Fitting a helical minibinder to an mRNA interferase

This site on an mRNA interferase from Bacteroidota posed a mixed chemical problem. A loop offered hydrophobic side chains, exposed backbone and lysines, while a nearby helix and the tail after it set an isoleucine among mostly acidic neighbors. A binder had to cover the greasy parts without stranding polar groups away from water.

The target sequence: MSYQRFELWLANLNPQSGTEVGKTRPVVIVQSDMLNAAGHPSTMVCPLTTNLKPKATILRIHLNEGDGGLNGPGDILVDQVTAIDNRRFRRKLGDLPEAAAEQLVDALRIVLDLED

The starting binder, 94 residues long: NEELRELLEEIREFARLVLEADADGEFLADRSNRRAVRSFLREALEELLKEYIRLPESDDDDDEEADELWEIIAEGYEARRRIARALRRAVARQ

Structure prediction before any mutation:
């Protein structure tokens, strides 16, 4: 499988550990395509939740039904960025809209303290 | 809640002033001005995050007070994002 940055994929996050999200759910790939092209065996992702808080926009990116191939609305949980083994990916759903990808990058800069 | 509205207005006013001053790209070309803007952006983010984290988790669609507070935080963050993007573009031109 070929994984690219800002793709949405269905992924198996079971079993749940601590405060980390579990279940099989959509994730968005945030890993550099240089690592993806090199065949890195794990991939950094942000999971989505259907427990929506669309106005909590600092640490969440709200997606509408159809965005990235979603069957319903979802929030990207930017503060839950994590690495998953590539064997956890099930299938590609689609690609993030450009505006959502820009919001995601801005939010990642905040959670990782990378603004200058 | 009054403090949060004051924060929003402060961020919006700062955004207006900076973006107007940089309309020709010369304000943010100045390193001292970029440093002052960075300082403001960091302080504004810290204040917004304090309120973001403090707000109770509520999924109730009828909680108008929580919705209002979330909206003020979101608007302050959006105003801050405009400044941050302008600053990044100015740095890229260096």
């Amino acid at each position: 499988m070929s994984y690219q940055r800002f793709e949405l994929w269905l992924a198996n996050l079971n079993p749940q550990s601590g405060t980390e999200v579990g279940k099989t759910r959509p994730v968005v790939i945030v890993q550099s395509d240089m690592l993806n092209a090199a065949g890195h065996p794990s991939t950094m992702v942000c999971p989505l939740t259907t427990n929506l808080k669309p106005k909590a926009t600092i640490l969440r990116i709200h997606l509408n039904e159809g965005d990235g191939g979603l069957n319903g609305p979802g929030d990207i949980l930017v503060d839950q960025v994590t690495a998953i083994d590539n064997r956890r990916f099930r299938r590609k759903l689609g690609d993030l809209p450009e505006a959502a990808a820009e919001q995601l990058v801005d939010a990642l800069r905040i959670v990782l303290d990378l603004e200058d | 809640n009054e403090e949060l509205r004051e924060l929003l207005e402060e961020i919006r006013e700062f955004a207006r002033l900076v973006l107007e001053a940089d309309a020709d790209g010369e304000f943010l070309a100045d390193r001292s001005n970029r440093r002052a803007v960075r300082s403001f952006l960091r302080e504004a983010l810290e204040e917004l995050l304090k309120e973001y984290i403090r707000l109770p988790e509520s999924d109730d669609d009828d909680d108008e007070e929580a919705d209002e507070l979330w909206e003020i935080i979101a608007e302050g963050y959006e105003a801050r994002r405009r400044i941050a993007r302008a600053l990044r573009r100015a740095v890229a031109r260096q």

All structures and outcomes here were computed, so each verdict describes a predicted interface that no experiment has tested.

The binder met the target with its second and third helices. A script chose the swaps in pairs, and each mutant was compared with the parent, the best design so far. Swaps were carried forward only if they improved on it.

The first mutant combined Leu45→Phe in helix 2 with Arg81→Asn in helix 3. Leu45 had rested against target Ile110, and Arg81 had formed a salt bridge with target Asp106. The modelled interface deteriorated sharply. Phe45 reached target Ile58 as well as Ile110, but the salt bridge vanished, and binder Tyr52 lost its hydrogen bonds to the target loop. The larger ring may have nudged helix 2 out of place.

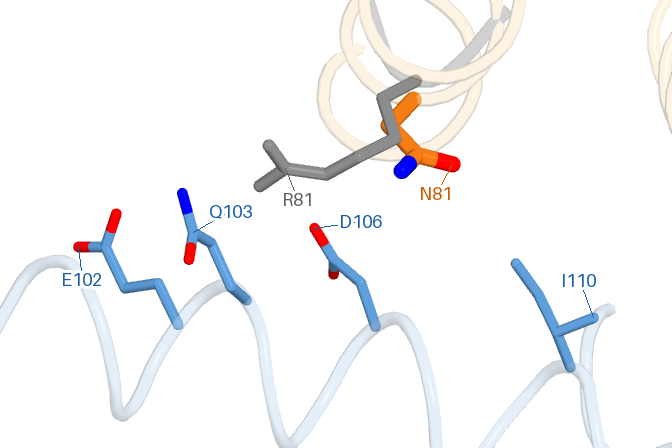
Arg81→Asn near target Glu102, Gln103, Asp106 and Ile110, with the old side chain gray, the new one orange and target residues blue. Each close-up shows one of several predicted models, with close polar atoms joined by dashes; the text follows the consensus of the predictions, so the two can differ.

Next came Trp70→Tyr and Arg80→Phe, both in helix 3. The tryptophan had lain against target Lys55 and Ala56, while the arginine had paired with target Glu115. This was predicted to be strongly deleterious. Tyr70 kept those loop contacts and added target Lys53, and Phe80 found target Ile110. Binder Arg88 took over the salt bridge, but Tyr52 lost its hydrogen bond to target Leu59, suggesting that the new packing disturbed the fit.

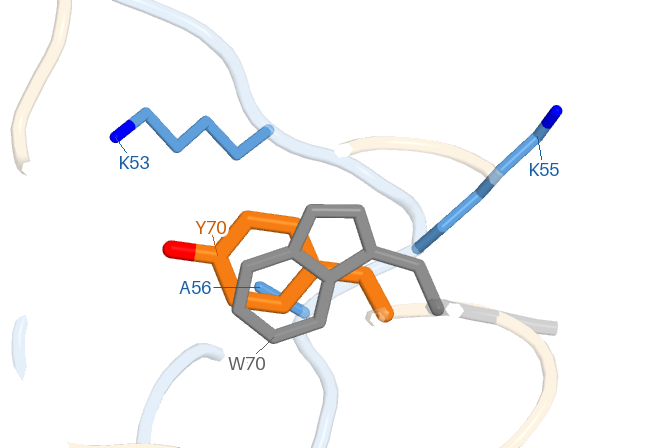
Trp70→Tyr beside target Lys53, Lys55 and Ala56.

Asp59→Gln changed a binder loop residue that grazed target Asn51 and Lys53, and Tyr77→Gln replaced a helix 3 ring spanning target Thr57, Ile58 and Ile110. A large deterioration of the modelled interface followed. Gln59 made no lasting contact and Gln77 reached only Ile58, probably leaving the hydrophobic surface between loop and helix poorly covered.

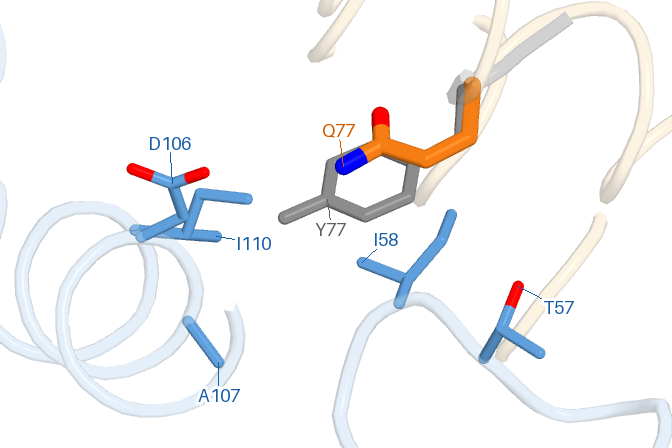
Tyr77→Gln with target Thr57, Ile58 and Ile110.

Pro56→Met, in helix 2, arrived with Trp70→Phe. The proline had no steady partner, and the tryptophan had covered target Lys55 and Ala56. The modelled interface improved, and this mutant became the parent. Met56 settled against target Lys53, taking over that packing from binder Glu57, while Phe70 preserved the tryptophan's contacts. Flexible, nonpolar methionine plausibly suited the hydrocarbon stem of the lysine, though either swap could have supplied the gain.

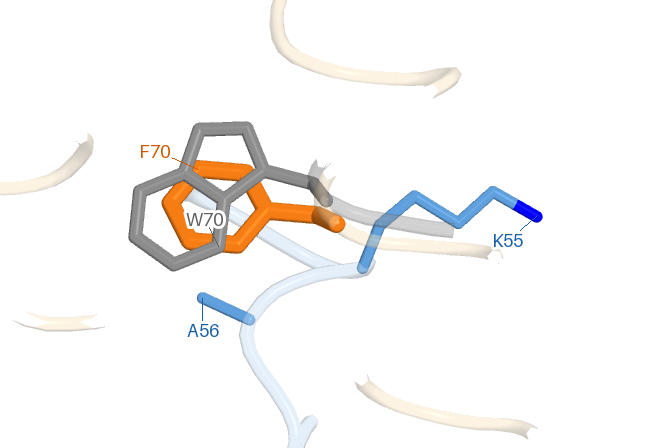
Trp70→Phe against target Lys55 and Ala56.

On that parent, Phe70→Tyr added a hydroxyl to the ring beside target Lys55 and Ala56, and Arg85→Ile removed a helix 3 salt bridge to target Asp106. The pair was predicted to be severely deleterious. No reliable binding arrangement emerged, so the costs of burying a hydroxyl or losing a charge pair remained guesses.

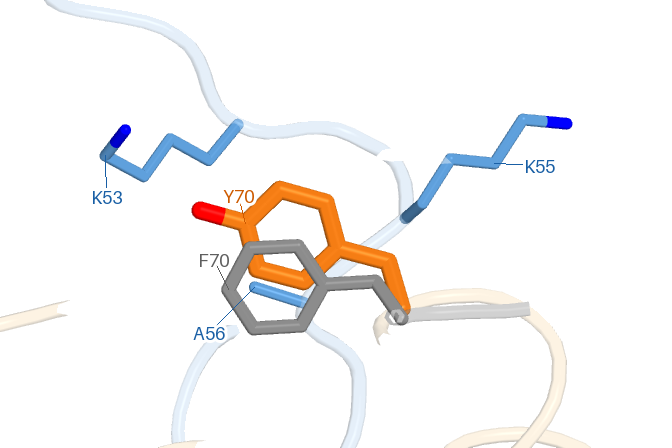
Phe70→Tyr laid onto the parent's pose, near target Lys53, Lys55 and Ala56.

Arg80→His and Arg81→Ser altered neighbors that had bridged to target Glu115 and Asp106, respectively, with Arg81 also leaning on target Gln103. Here the modelled interface deteriorated greatly. Neither replacement held a steady contact, although binder Arg88 picked up Glu115. Both probably lacked the reach and positive charge needed to engage these carboxylates.

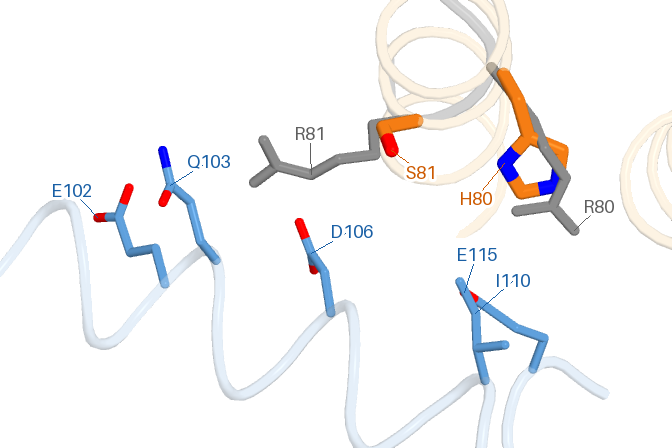
Arg80→His and Arg81→Ser with target Gln103, Asp106 and Glu115.

Another mutant carried Met56→Gln and Ala74→Leu. The methionine had lain along target Lys53, and the alanine, in helix 3, had just brushed target Lys55 and Thr57. The prediction was strongly deleterious, and the binder could not be placed with confidence. Leucine may have crowded the loop, or glutamine may have been too polar for the lysine stem.

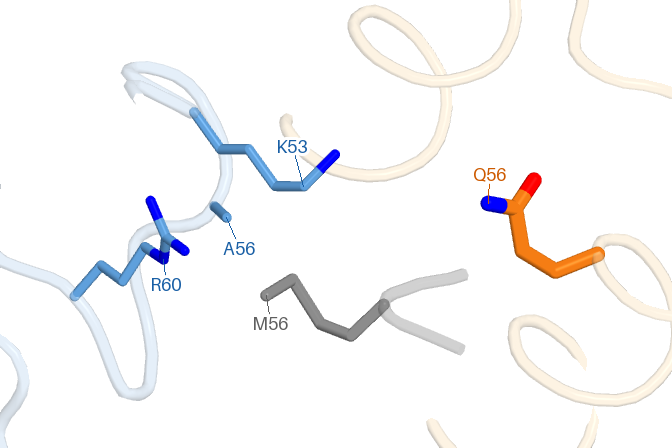
Met56→Gln overlaid on the parent's pose, with target Lys53, Ala56 and Arg60.

Tyr52→Phe was paired with Glu71→Ala. From helix 2, Tyr52 had nestled against target Ala56, Ile58 and Leu59 and hydrogen-bonded to the backbone of Ala56 and Leu59. Glu71, in helix 3, had formed a salt bridge with target Lys55. The modelled interface deteriorated. Phe52 retained the packing but had no hydroxyl for hydrogen bonding, and Ala71 hardly reached the lysine, suggesting that one or both sets of polar interactions mattered.

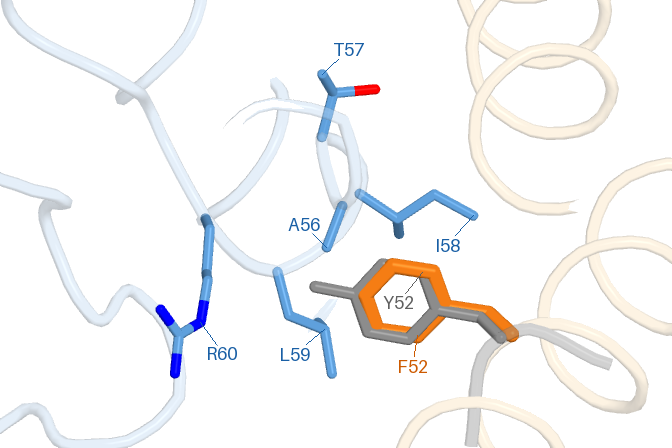
Tyr52→Phe against the target stretch from Ala56 to Arg60.

Arg38→Val replaced a helix 2 residue that hydrogen-bonded to the backbone of target Asp116, while Phe70→Leu replaced the ring on target Lys55 and Ala56. Together they were predicted to be highly deleterious. There was no trustworthy pose to inspect, but the swaps may have loosened the hold on the target's tail and loop at once.

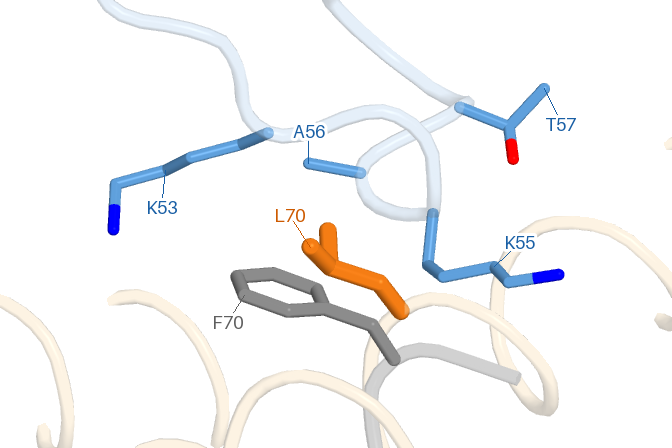
Phe70→Leu placed on the parent's pose, near target Lys53, Lys55, Ala56 and Thr57.

Toward the end of helix 3 came Arg85→His and Val91→Leu. The arginine had paired with target Asp106, and the valine had skimmed target Asp116. The modelled interface deteriorated badly. Neither new residue kept a steady contact, and binder Arg81 slipped off target Gln103. Histidine, shorter and mostly uncharged, was probably a poor partner for the aspartate.

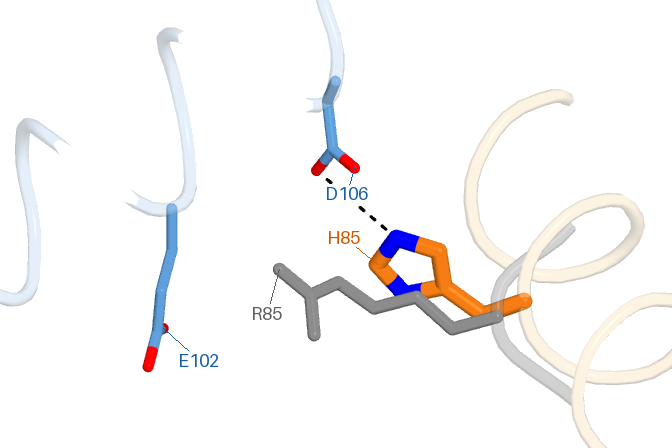
Arg85→His near target Glu102 and Asp106.

Leu49→Val shortened a helix 2 side chain touching target Ile58, and Arg85→Asn changed the same partner of target Asp106. These swaps were predicted to be very deleterious, leaving no dependable model of the complex. Both replacements may simply have been too short, and asparagine also gave up the charge.

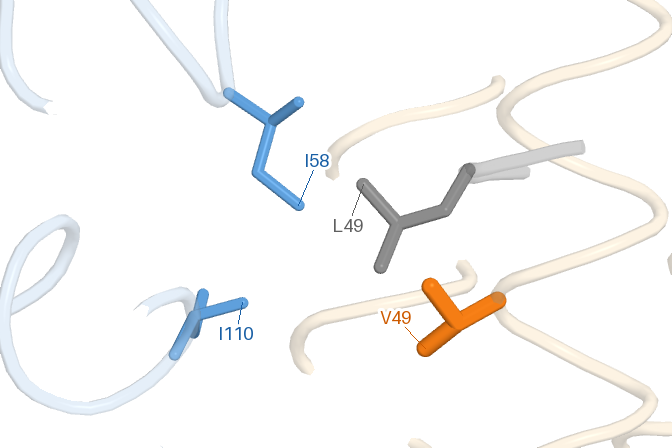
Leu49→Val with target Ile58 and Ile110.

Leu45→Ser came with Arg88→Glu. Leu45 had covered target Ile110, while Arg88, in helix 3, had bridged to target Asp106 and lain against target Arg109 despite their like charges. The modelled interface deteriorated steeply. Ser45 lost contact, Glu88 only grazed target Asp116, and binder Leu49 and Tyr52 lost interactions with the loop. Uncovering the isoleucine and putting an acid among acids probably outweighed any relief from the arginine repulsion.

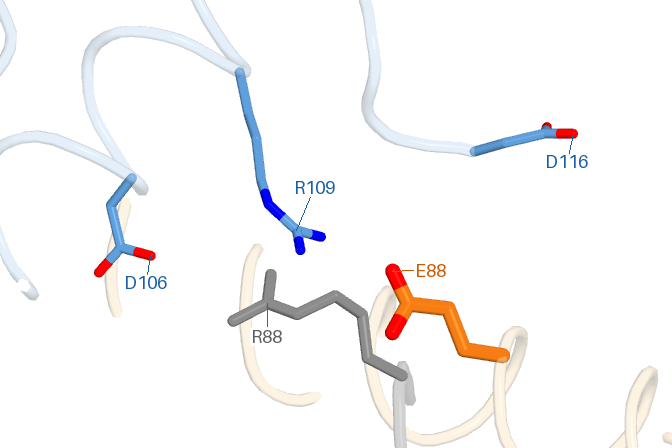
Arg88→Glu near target Asp106, Arg109 and Asp116.

Leu17→Arg in helix 1 and Asp61→Glu in a binder loop changed residues with no steady target contact. The pair was predicted to be beneficial and was carried into the new parent. Neither replacement engaged the target, so the contacts did not explain the gain. An effect on the binder's own fold or surface charge was one possibility.

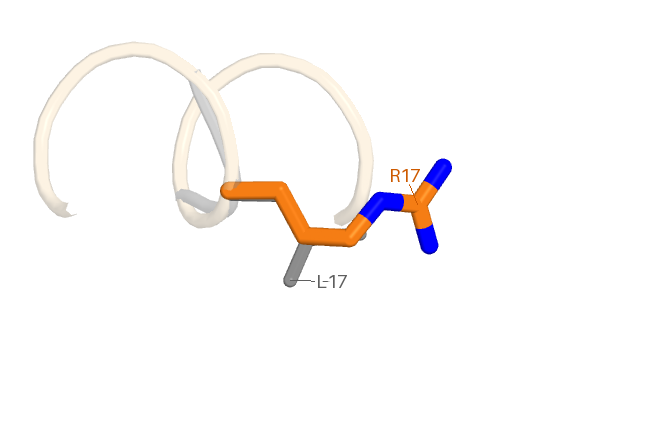
Leu17→Arg, with no target residue close enough to be drawn.

Leu45→Lys and Ala84→Arg followed, at one position that touched target Ile110 and another, in helix 3, that scarcely reached target Glu115. The modelled interface deteriorated markedly. Lys45 stayed on Ile110 and bridged to target Asp113, and Arg84 paired with Glu115. However, binder Leu49 left target Ile58 and binder Arg88 lost target Asp106, so the new salt bridges apparently came at the expense of the existing fit.

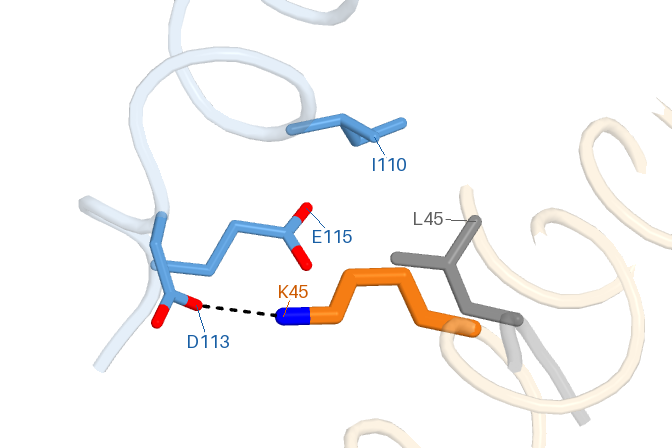
Leu45→Lys with target Ile110, Asp113 and Glu115.

Tyr52→Glu and Phe70→Trp both faced the target loop, where Tyr52 had combined packing with backbone hydrogen bonds and Phe70 had covered target Lys55 and Ala56. The predicted effect was heavily deleterious. Glu52 hydrogen-bonded to the backbone of target Thr57, Ile58 and Leu59, and Trp70 kept the old ring's contacts, but binder Leu49 lost Ile58. Stripping water from a carboxylate may have cost more than those bonds repaid.

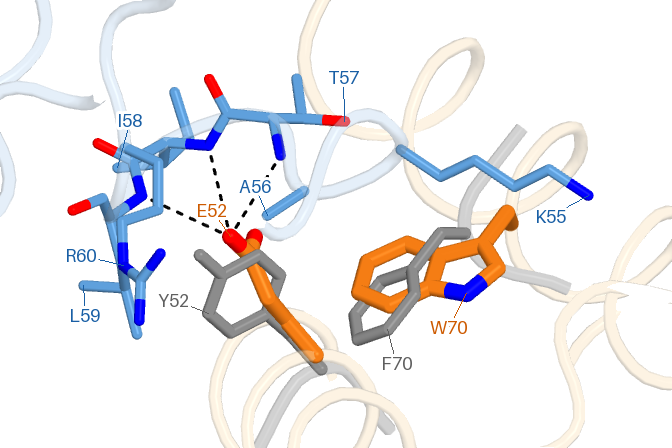
Tyr52→Glu and Phe70→Trp along target Lys55 to Arg60.

Ala74→Asp altered the small residue brushing target Lys55 and Thr57, and Arg88→Asn removed the arginine contacting target Asp106 and Arg109. The modelled interface deteriorated drastically, and no convincing pose remained. The aspartate may have been awkward to bury beside the loop, while asparagine could not form a salt bridge.

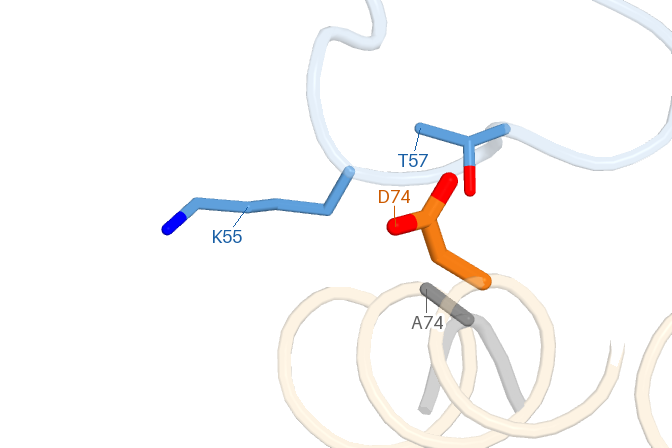
Ala74→Asp superimposed on the parent's pose, beside target Lys55 and Thr57.

Tyr77→Gln then appeared with Arg85→His. The tyrosine had spanned target Thr57, Ile58 and Ile110, and the arginine had paired with target Asp106. This combination was predicted to be deleterious. Gln77 held only Ile58 and His85 had no stable partner, which probably accounted for the decline. The contacts did not show why it was milder than in the earlier mutants carrying either swap.

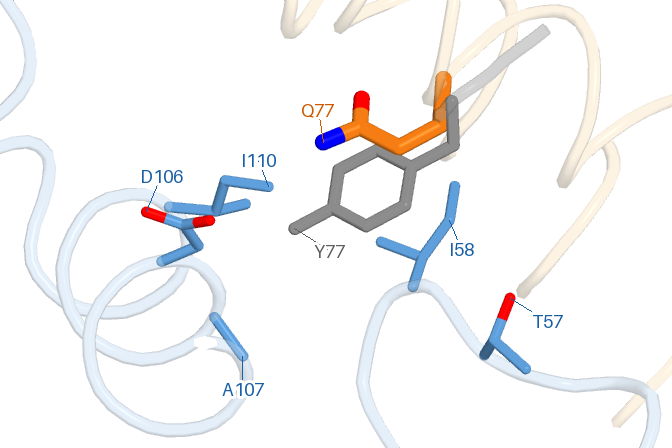
Tyr77→Gln near target Thr57, Ile58, Asp106, Ala107 and Ile110.

Phe70→Trp enlarged the ring on target Lys55 and Ala56, and Leu87→Phe changed a helix 3 residue with no regular target contact. The result was a large deterioration of the modelled interface. Trp70 kept the loop contacts and Phe87 reached target Asp116, but binder Leu45 and Leu49 came off target Ile110 and Ile58. Extra bulk on helix 3 may have levered helix 2 away.

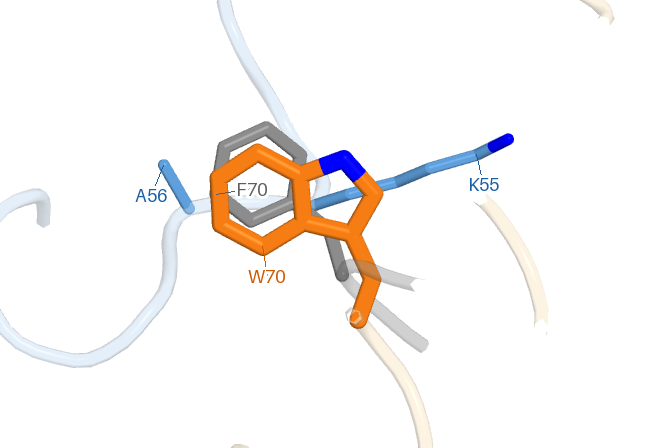
Phe70→Trp beside target Lys55 and Ala56.

Arg38→Gln and Tyr77→Val replaced the arginine holding target Asp116 and the ring across target Thr57, Ile58 and Ile110. They were predicted to be strongly deleterious. Gln38 merely brushed Asp116, Val77 touched only Ile58, and binder Leu49 and Tyr52 lost loop interactions. Valine fell short just as glutamine had, suggesting that position 77 needed reach as well as hydrophobicity.

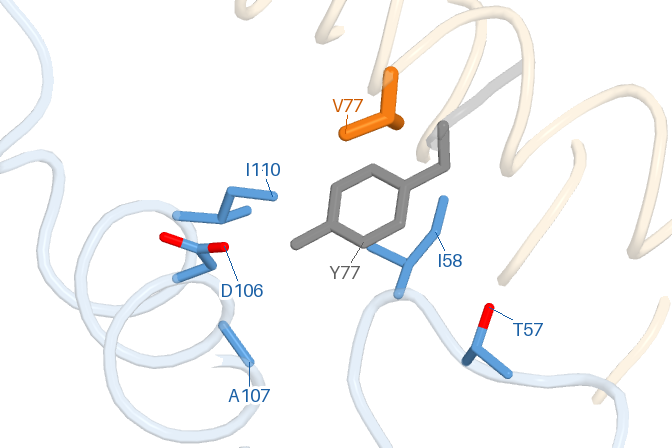
Tyr77→Val with target Thr57, Ile58 and Ile110.

The best design overall carried Leu17→Arg, Pro56→Met, Asp61→Glu and Trp70→Phe, and its confidently modelled interface was greatly improved over the start.

Its sequence: NEELRELLEEIREFARRVLEADADGEFLADRSNRRAVRSFLREALEELLKEYIRLMESDDEDDEEADELFEIIAEGYEARRRIARALRRAVARQ

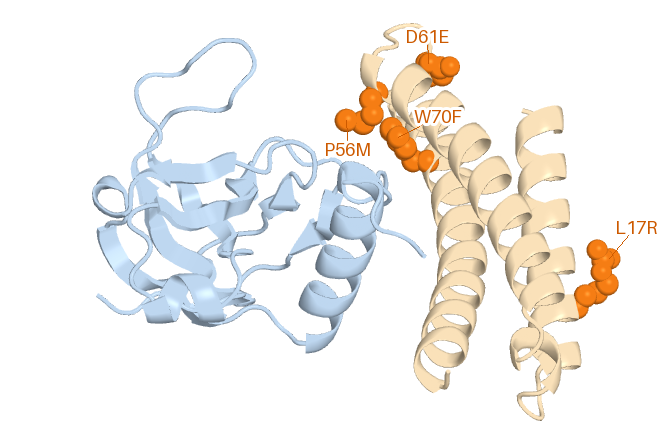
The final complex, with the target pale blue, the binder pale orange and the side chains that differ from the start as orange spheres.

Because swaps came in pairs, the preferences of individual positions remained inferences. At the center, the predictions favored hydrophobic cover for the target's isoleucines: binder Leu45 on Ile110, binder Leu49 and Ile73 on Ile58, and the broad ring of binder Tyr77 across both. Along the target loop, they favored tyrosine at binder position 52 for both packing and backbone hydrogen bonds, methionine at 56 against target Lys53, and phenylalanine at 70 with glutamate at 71 against target Lys55.

On the acidic side, the predictions favored long, positive side chains, with binder Arg81, Arg85 and Arg88 around target Asp106, binder Arg80 on target Glu115, and binder Arg38 at the backbone of target Asp116. They disfavored mutants that replaced those arginines, shrank or charged the central hydrophobic residues, or added bulk beside the loop. Even new salt bridges and hydrogen bonds brought no predicted gain when the central packing was lost along the way.